# Shaping a minibinder against a DUF6527 family protein

## The starting design and its seat

The starting design was a helical minibinder of 83 residues, with its second helix laid against a DUF6527 family protein from Enterobacterales. Nothing was measured in a lab: every structure and outcome here was a model's prediction.

The target: MCHILAKILRWLNFTHFDFITKKSKSYPLASEVNDEEIIFVTDSGVQKWACLRCPGQCGAVISLSLNQNRSPKWTLTTDLLNRSTLKPSIHQTNKCGCHFWITKGQVIWCKNGKPQKYN

The starting binder: DLERYLRTLFRKVLLQEYAEAAKHGEAGNLDHIIRRAAWRVYELAVKRGRISREEFDLSPDISFDLSPDAREYLRQQGLIDDV

Computed backbone of the complex, before any changes:
């Protein structure tokens, strides 16, 4: 798998990430959305969804629309190590309350966004 | 009519998707299961020329409209509890 190289580099302390991105033409089964992976759903160059497990450990699979003609929407860019950046932030308002950014595959928590019941 | 056909197909696909998720301990991810079932139905409908790909393929909101009926149907089949 192409993401194996990124994990080897992380083990060797050359890079840091919480998530590696892999492409799919299909909207994934929930069981196919592994921890530490973002599933980038794209078909024929059309970007559709980014699916990931909530980093706050609630077990939910989050689906983010990449369709720029709809709202809400996100943009996804991927580096050479398949680490993605998603904009804007992700806020699970009706679930665990997680609020975070994904930057180069790393989770960057917003203030009071980590699920530690500060509010 | 088309709406009735799609609802019937969606219910069949939804049962398949719930069963598959349950095999892997994912039955609790109902919103994801429903969205994937809707995606499968939309892909099939586009393949058959019944709906446009652009109108239905790119919106998670379409699966949102199906969610209340989907939960009720699963409840009627004895697969989930009232919440």
């Amino acid at each position: 798998m192409c993401h194996i190289l990124a994990k080897i580099l992380r083990w060797l302390n050359f890079t840091h990430f919480d998530f590696i991105t892999k492409k799919s033409k299909s909207y994934p089964l929930a069981s196919e959305v592994n921890d530490e992976e973002i599933i980038f759903v794209t078909d024929s160059g059309v970007q559709k969804w980014a699916c990931l497990r909530c980093p706050g450990q609630c077990g939910a699979v989050i689906s983010l629309s990449l369709n720029q003609n709809r709202s809400p929407k996100w943009t996804l860019t991927t580096d050479l190590l398949n680490r993605s950046t998603l904009k804007p932030s992700i806020h699970q308002t009706n679930k665990c309350g997680c609020h975070f950014w994904i930057t180069k595959g790393q989770v960057i928590w917003c203030k009071n966004g980590k699920p530690q019941k500060y509010n | 009519d088309l709406e009735r056909y799609l609802r019937t197909l969606f219910r069949k696909v939804l049962l398949q998707e719930y069963a598959e998720a349950a095999k892997h301990g994912e039955a609790g991810n109902l919103d994801h299961i429903i969205r994937r079932a809707a995606w499968r139905v939309y892909e099939l409908a586009v393949k058959r020329g019944r709906i446009s790909r652009e109108e239905f393929d790119l919106s998670p909101d379409i699966s949102f409209d199906l969610s209340p009926d989907a939960r009720e149907y699963l409840r009627q089949q004895g697969l989930i509890d009232d919440v």

From the binder's second helix, His32, Arg35, Arg36 and Trp39 gathered around Tyr27 in a target loop, while Asp31 paired with target Lys95. Just before that helix, binder Glu26 formed a salt bridge with target Arg53, and binder Asn29 hydrogen-bonded to the target's backbone. The first helix rested on target Leu29 and Ser31, and the third met target Asp43 and Lys48.

## The third helix and a charged patch

The first step combined two binder replacements, Glu17 to Asp and Arg53 to Gln, and the design ranked higher. Glu17 had only grazed target Leu29. The binder's Arg53 had paired with target Asp43, but it also sat near the positive charge of target Lys48. Neither new residue held a steady contact.

Elsewhere, binder Trp39 gained packing against target Val41 and Lys48, and binder Glu43 no longer sat close to target Asp43. Relief of like-charge repulsion may have outweighed the lost salt bridge, though neither replacement was tested alone. Both were carried forward into the current lead.

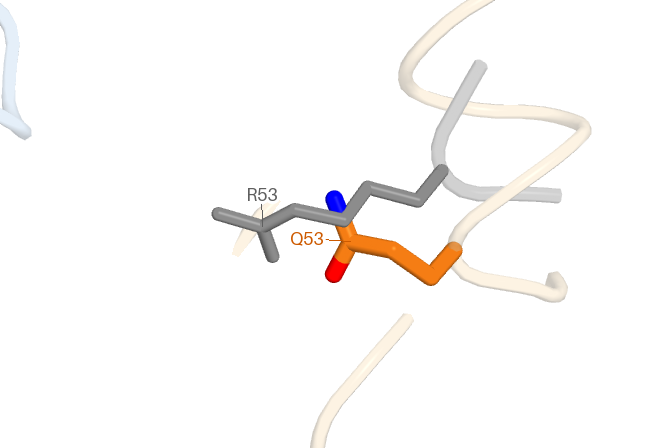
Arg53 to Gln, with the old binder laid onto the new pose, shows the old side chain in gray and the new in orange; target residues, blue in close-ups, were too distant to draw. Throughout, dashed lines are the polar contacts of just the one model drawn; the text counts only contacts that most of the models share.

## Around the target's Tyr27 loop

Next came Val13 to Ile, Asn29 to Asp and Trp39 to His, a combination that ranked far lower. The model could not place this binder with confidence, so only the old contacts offered clues. Val13 had no steady contact, Asn29 had bonded to the backbone of target Gly59 and Val61, and Trp39 had spread across target Ser26, Tyr27, Val41, Lys48 and Trp49. Aspartate lacks asparagine's hydrogen-bond donor, and histidine covers less surface than tryptophan; either could have mattered.

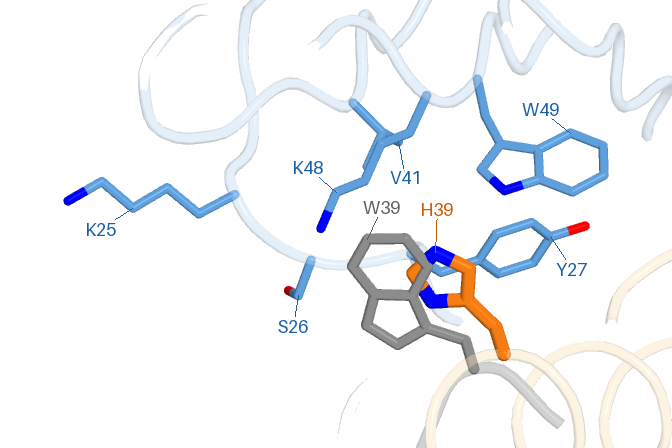
Trp39 to His is shown with target Tyr27, Val41, Lys48 and Trp49.

Replacing Arg35 with Gly, Trp39 with Ile and Asp61 with Glu was predicted to weaken binding greatly, and no reliable pose emerged. Arg35 had lain against target Tyr27 and Trp49, while Asp61 only brushed target Arg70. Glycine removes a side chain and tends to loosen helices, and isoleucine has no broad ring, so the binder probably lost much of its cover over those two aromatic residues.

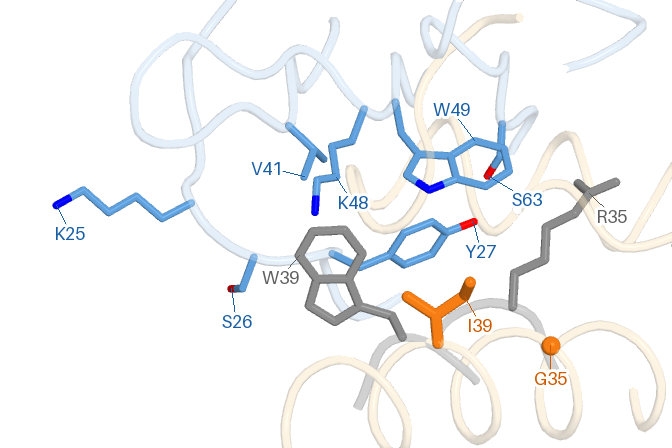
Trp39 to Ile and Arg35 to Gly are laid onto the earlier pose, near target Tyr27, Val41 and Trp49.

A single replacement, Arg36 to Glu, left the design far less likely to bind, by the model. The arginine had packed against target Tyr27 and Leu29 and hydrogen-bonded to the Tyr27 backbone. The variant's placement was uncertain, but glutamate is shorter and cannot donate a hydrogen bond to a backbone carbonyl, which offered a plausible reason.

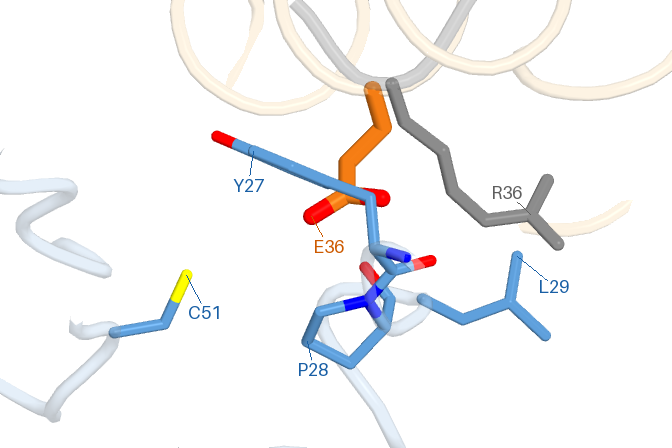
Arg36 to Glu is laid onto the earlier pose, beside target Tyr27, Pro28 and Leu29.

At the same position, Arg36 to Trp ranked lower than the current lead. Tryptophan still lay against target Tyr27 and Leu29, but the backbone hydrogen bond was gone. Binder Glu20 also lost its contact with target Leu29, and binder Asp31 its salt bridge with target Lys95. Bulk apparently did only part of arginine's job.

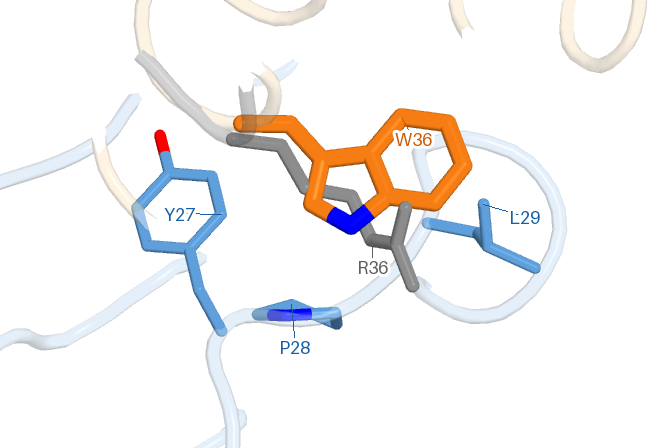
Arg36 to Trp is shown with target Tyr27, Pro28 and Leu29.

## The flanks of the second helix

In the third helix, Phe56 to Ile was predicted to weaken binding. Phenylalanine had scarcely reached target Lys48, and isoleucine made no lasting contact. Other residues shifted: binder Trp39 lost target Ser26 and Val41, and binder Asp57 lost target Val46, although binder Asp31 gained packing against target Lys95. The phenyl ring may have helped hold its neighbours in position.

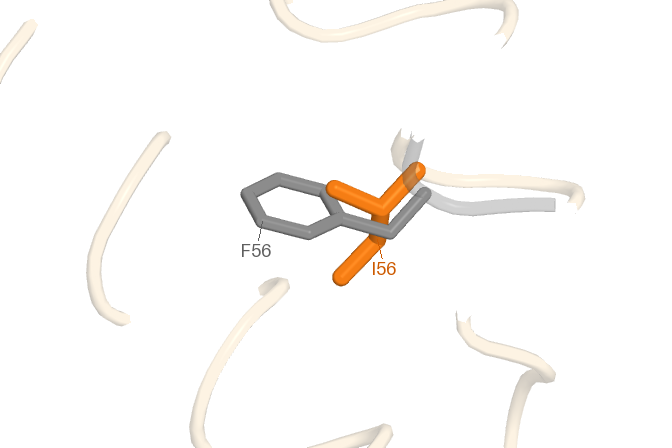
Phe56 to Ile is shown with the old binder laid onto the new pose and no target residue near enough to draw.

On the other flank, Glu26 to Arg ranked far lower. Glutamate had rested on target Ala30 and Ser31 and paired with target Arg53, and the model found no convincing arrangement for the variant. The reversal probably turned an attraction into a repulsion between two arginines.

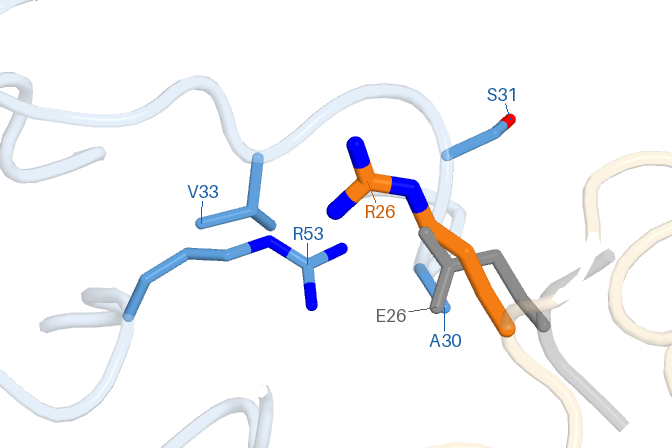
Glu26 to Arg is shown with target Ala30, Ser31 and Arg53.

## Beside the target's Lys25 and Ser26

With Trp39 to Tyr, the design was predicted to bind more tightly. Tyrosine kept the packing against target Ser26, Tyr27, Val41, Lys48 and Trp49, and added a hydrogen bond to the backbone of target Lys25. A flat ring tipped with a hydroxyl seemed to suit this patch, covering its surface while reaching a polar partner at the edge. Tyr39 became part of the current lead.

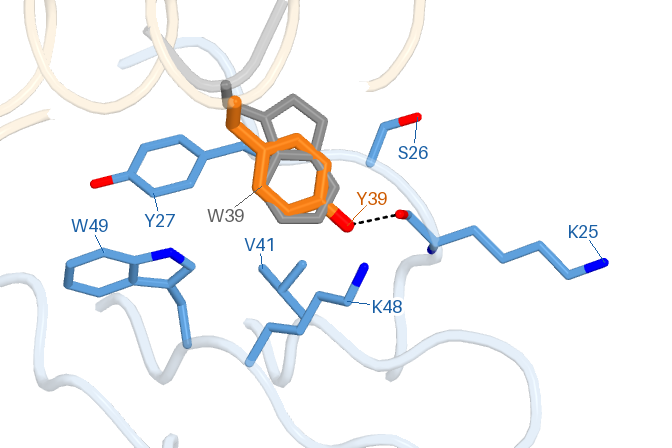
Trp39 to Tyr is shown with target Lys25, Tyr27, Val41 and Trp49.

The following step paired Glu43 to Lys with Gln53 to Glu, and predicted binding became much weaker, with no trustworthy pose. In the current lead, Glu43 hydrogen-bonded to target Ser26, and Gln53 lay at the fringe of target Asp43 and Lys48. Lysine may have broken that bond, or the new glutamate may have been repelled by target Asp43; this step could not separate the two.

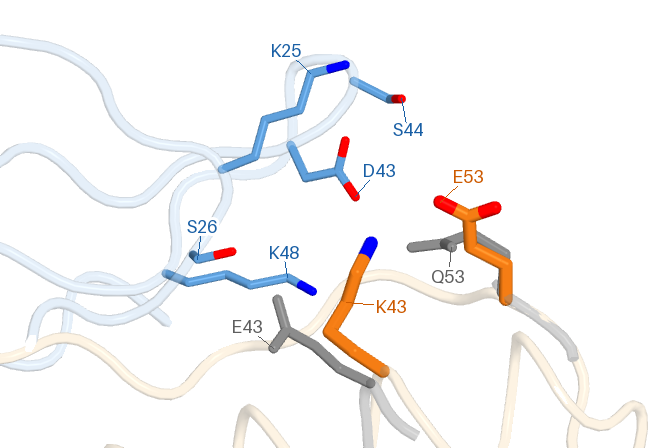
Glu43 to Lys and Gln53 to Glu are laid onto the earlier pose, near target Lys25, Ser26, Asp43 and Lys48.

Tyr39 to Leu, together with Asp61 to Ala, ranked far lower and could not be docked with confidence. Leucine had neither tyrosine's ring nor a hydroxyl for the backbone of target Lys25. Binder Asp61, meanwhile, had come to lie against target Trp49 and Arg70, with a backbone hydrogen bond to the latter. Both replacements may therefore have thinned the packing around target Trp49.

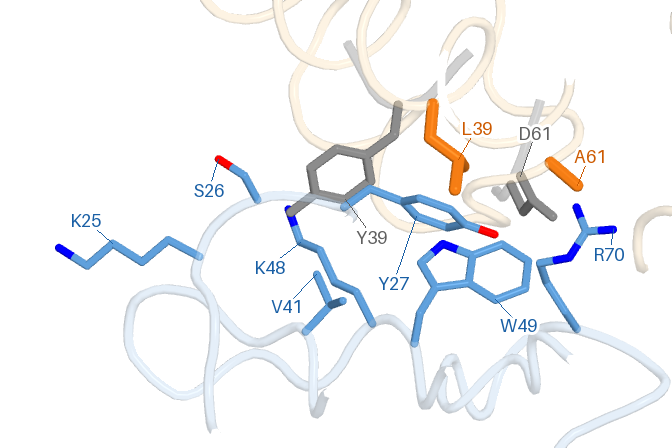
Tyr39 to Leu and Asp61 to Ala are laid onto the earlier pose, near target Tyr27, Trp49 and Arg70.

Glu43 to Gln left the ranking essentially unchanged. The hydrogen bond to target Ser26 gave way to a faint touch on target Lys25, and binder Tyr39 also lost contact with Ser26. Binder Leu58, however, gained a backbone hydrogen bond to target Asn69. The negative charge at position 43 thus seemed dispensable, but the current lead kept its glutamate.

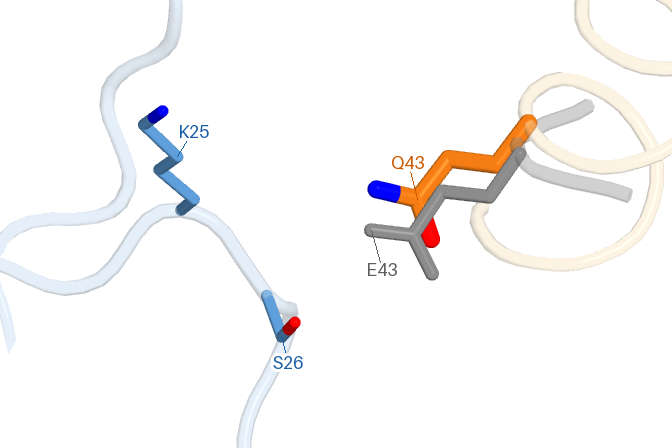
Glu43 to Gln is shown with target Lys25 and Ser26.

## From the entry loop along the second helix

Asn29 to Asp and Asp31 to Ser made the design less likely to bind, by the model. Asp29 kept only a glancing contact with target Val61, without asparagine's backbone bonds, and Ser31 gave up the salt bridge to target Lys95. Binder His32 exchanged a hydrogen bond to target Ser63 for one to the backbone of target Ala30. The missing amide was a plausible cause, although the lost charge pair could have contributed.

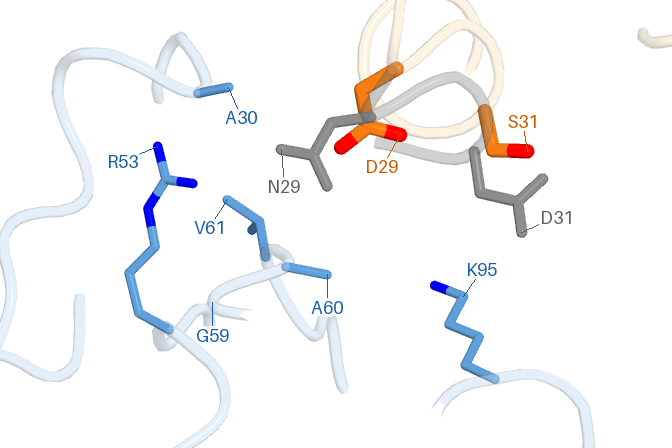
Asn29 to Asp and Asp31 to Ser are shown with target Gly59, Ala60, Val61 and Lys95.

A design carrying Arg35 to Ile and Arg36 to Lys was predicted to bind far more weakly, and its pose was unresolved. Short, branched isoleucine may have failed to span target Tyr27 and Trp49. Lysine kept the charge at position 36 but lacked the flat guanidinium group with which arginine can bond to a backbone. Keeping that charge was not enough in this pair.

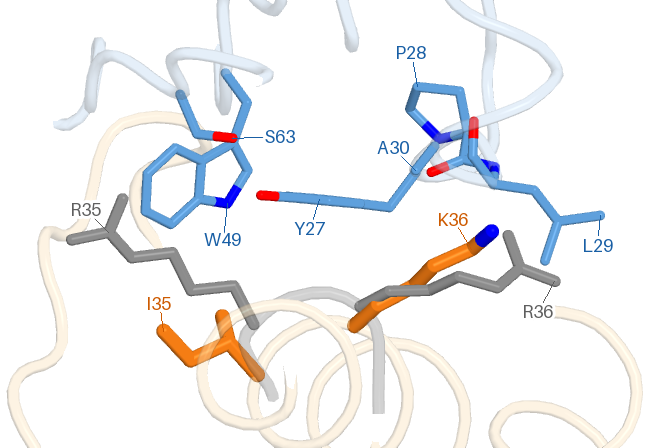
Arg35 to Ile and Arg36 to Lys are laid onto the earlier pose, near target Tyr27, Leu29 and Trp49.

## The aromatic patch and the binder's loops

Arg35 to Lys, Asp69 to Glu and Asp82 to Ser were together predicted to strengthen binding. Lys35 preserved the packing against target Tyr27 and Trp49, as a long, positive side chain can do against aromatic rings. Binder position 69 had no steady contact before or after. Ser82, unlike the aspartate, formed a backbone-to-backbone hydrogen bond with target Thr93.

Beside it, binder Asp81 gained a backbone hydrogen bond to target Asn94, and binder Val83 settled against target Trp74. Binder Asp61 gained a salt bridge with target Arg70, while binder Asp31 and Glu43 lost their links to target Lys95 and Ser26. The tail's new contacts may have explained the gain, but no replacement was isolated. All three entered the current lead.

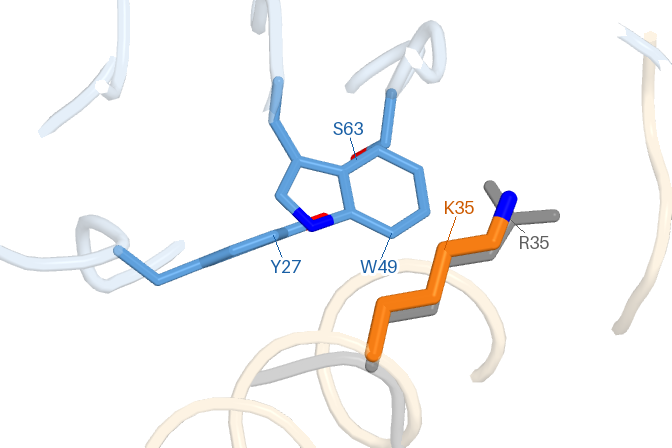
Arg35 to Lys is shown with target Tyr27, Trp49 and Ser63.

Lys35 to Arg, combined with Arg36 to Met, ranked far lower. Both positions kept their packing, but methionine made no bond to the backbone of target Tyr27. Binder Tyr39 lost its bond to target Lys25 and its contact with target Val41, and binder Glu20 slipped off target Leu29. Since earlier leads had carried Arg35, methionine was the likelier cause, though it was not tested alone.

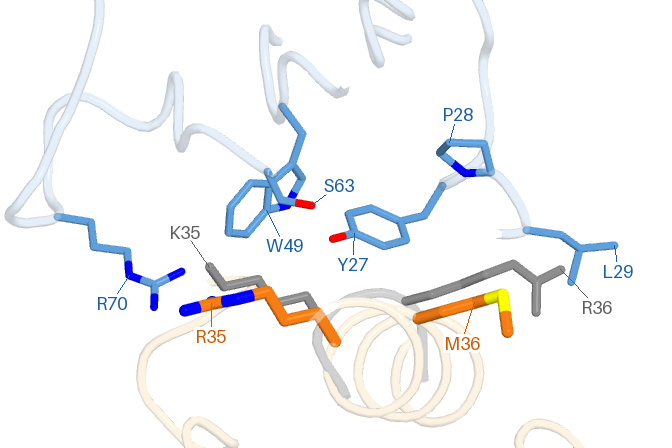
Lys35 to Arg and Arg36 to Met are shown with target Tyr27, Leu29 and Trp49.

Glu26 to Tyr, Lys35 to Glu and Leu58 to Ala gave a design far less likely to bind, by the model, with no dependable placement. Tyrosine could not keep the salt bridge to target Arg53, and glutamate probably suited the rings of target Tyr27 and Trp49 poorly. Leu58 had bonded to target Asn69 through backbone, so the contacts said little about alanine's part.

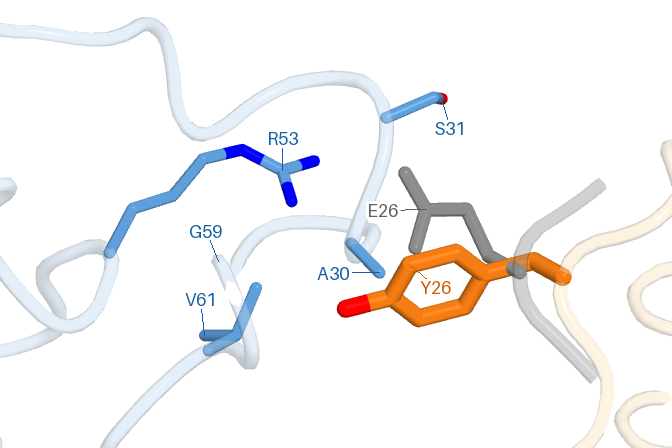
Glu26 to Tyr is shown with target Ala30, Ser31 and Arg53.

## The whole interface

The best design carried Glu17 to Asp, Arg35 to Lys, Trp39 to Tyr, Arg53 to Gln, Asp69 to Glu and Asp82 to Ser. It ranked far higher than the start, and its interface was predicted with confidence.

Its sequence: DLERYLRTLFRKVLLQDYAEAAKHGEAGNLDHIIKRAAYRVYELAVKRGRISQEEFDLSPDISFDLSPEAREYLRQQGLIDSV

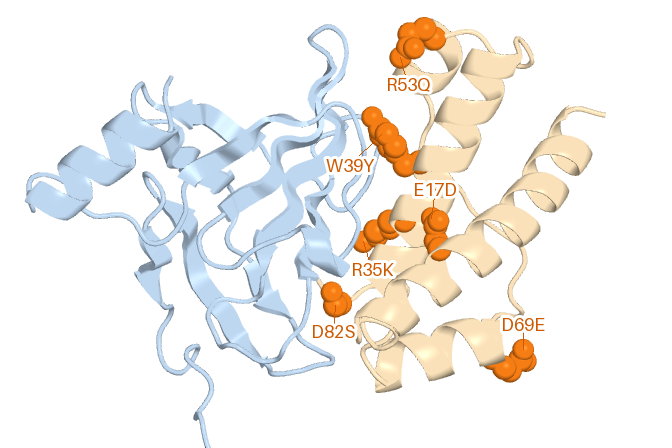
The final complex shows the target in pale blue and the binder in pale orange, with side chains that differ from the start as orange spheres.

The predictions favored a binder that surrounded target Tyr27 and bonded to the nearby backbone. That meant Arg36 for packing and hydrogen bonding together, a long positive side chain at 35, and a large aromatic at 39, preferably tyrosine. Binder His32 shared this work but was never varied. On one flank, they favored an acid at binder position 26, facing target Arg53, and probably an amide at 29. On the other, binder Asp57 and Asp61 met target Lys48 and Arg70, with binder Phe56 apparently giving indirect support. The tail added backbone bonds to target Thr93 and Asn94 and nonpolar packing against target Leu64 and Trp74.

The predictions argued against reversing the charge at binder position 26 or 36 and, less directly, against small or nonaromatic residues at 39. They also disfavored replacements that preserved packing while giving up a hydrogen bond to the target's backbone.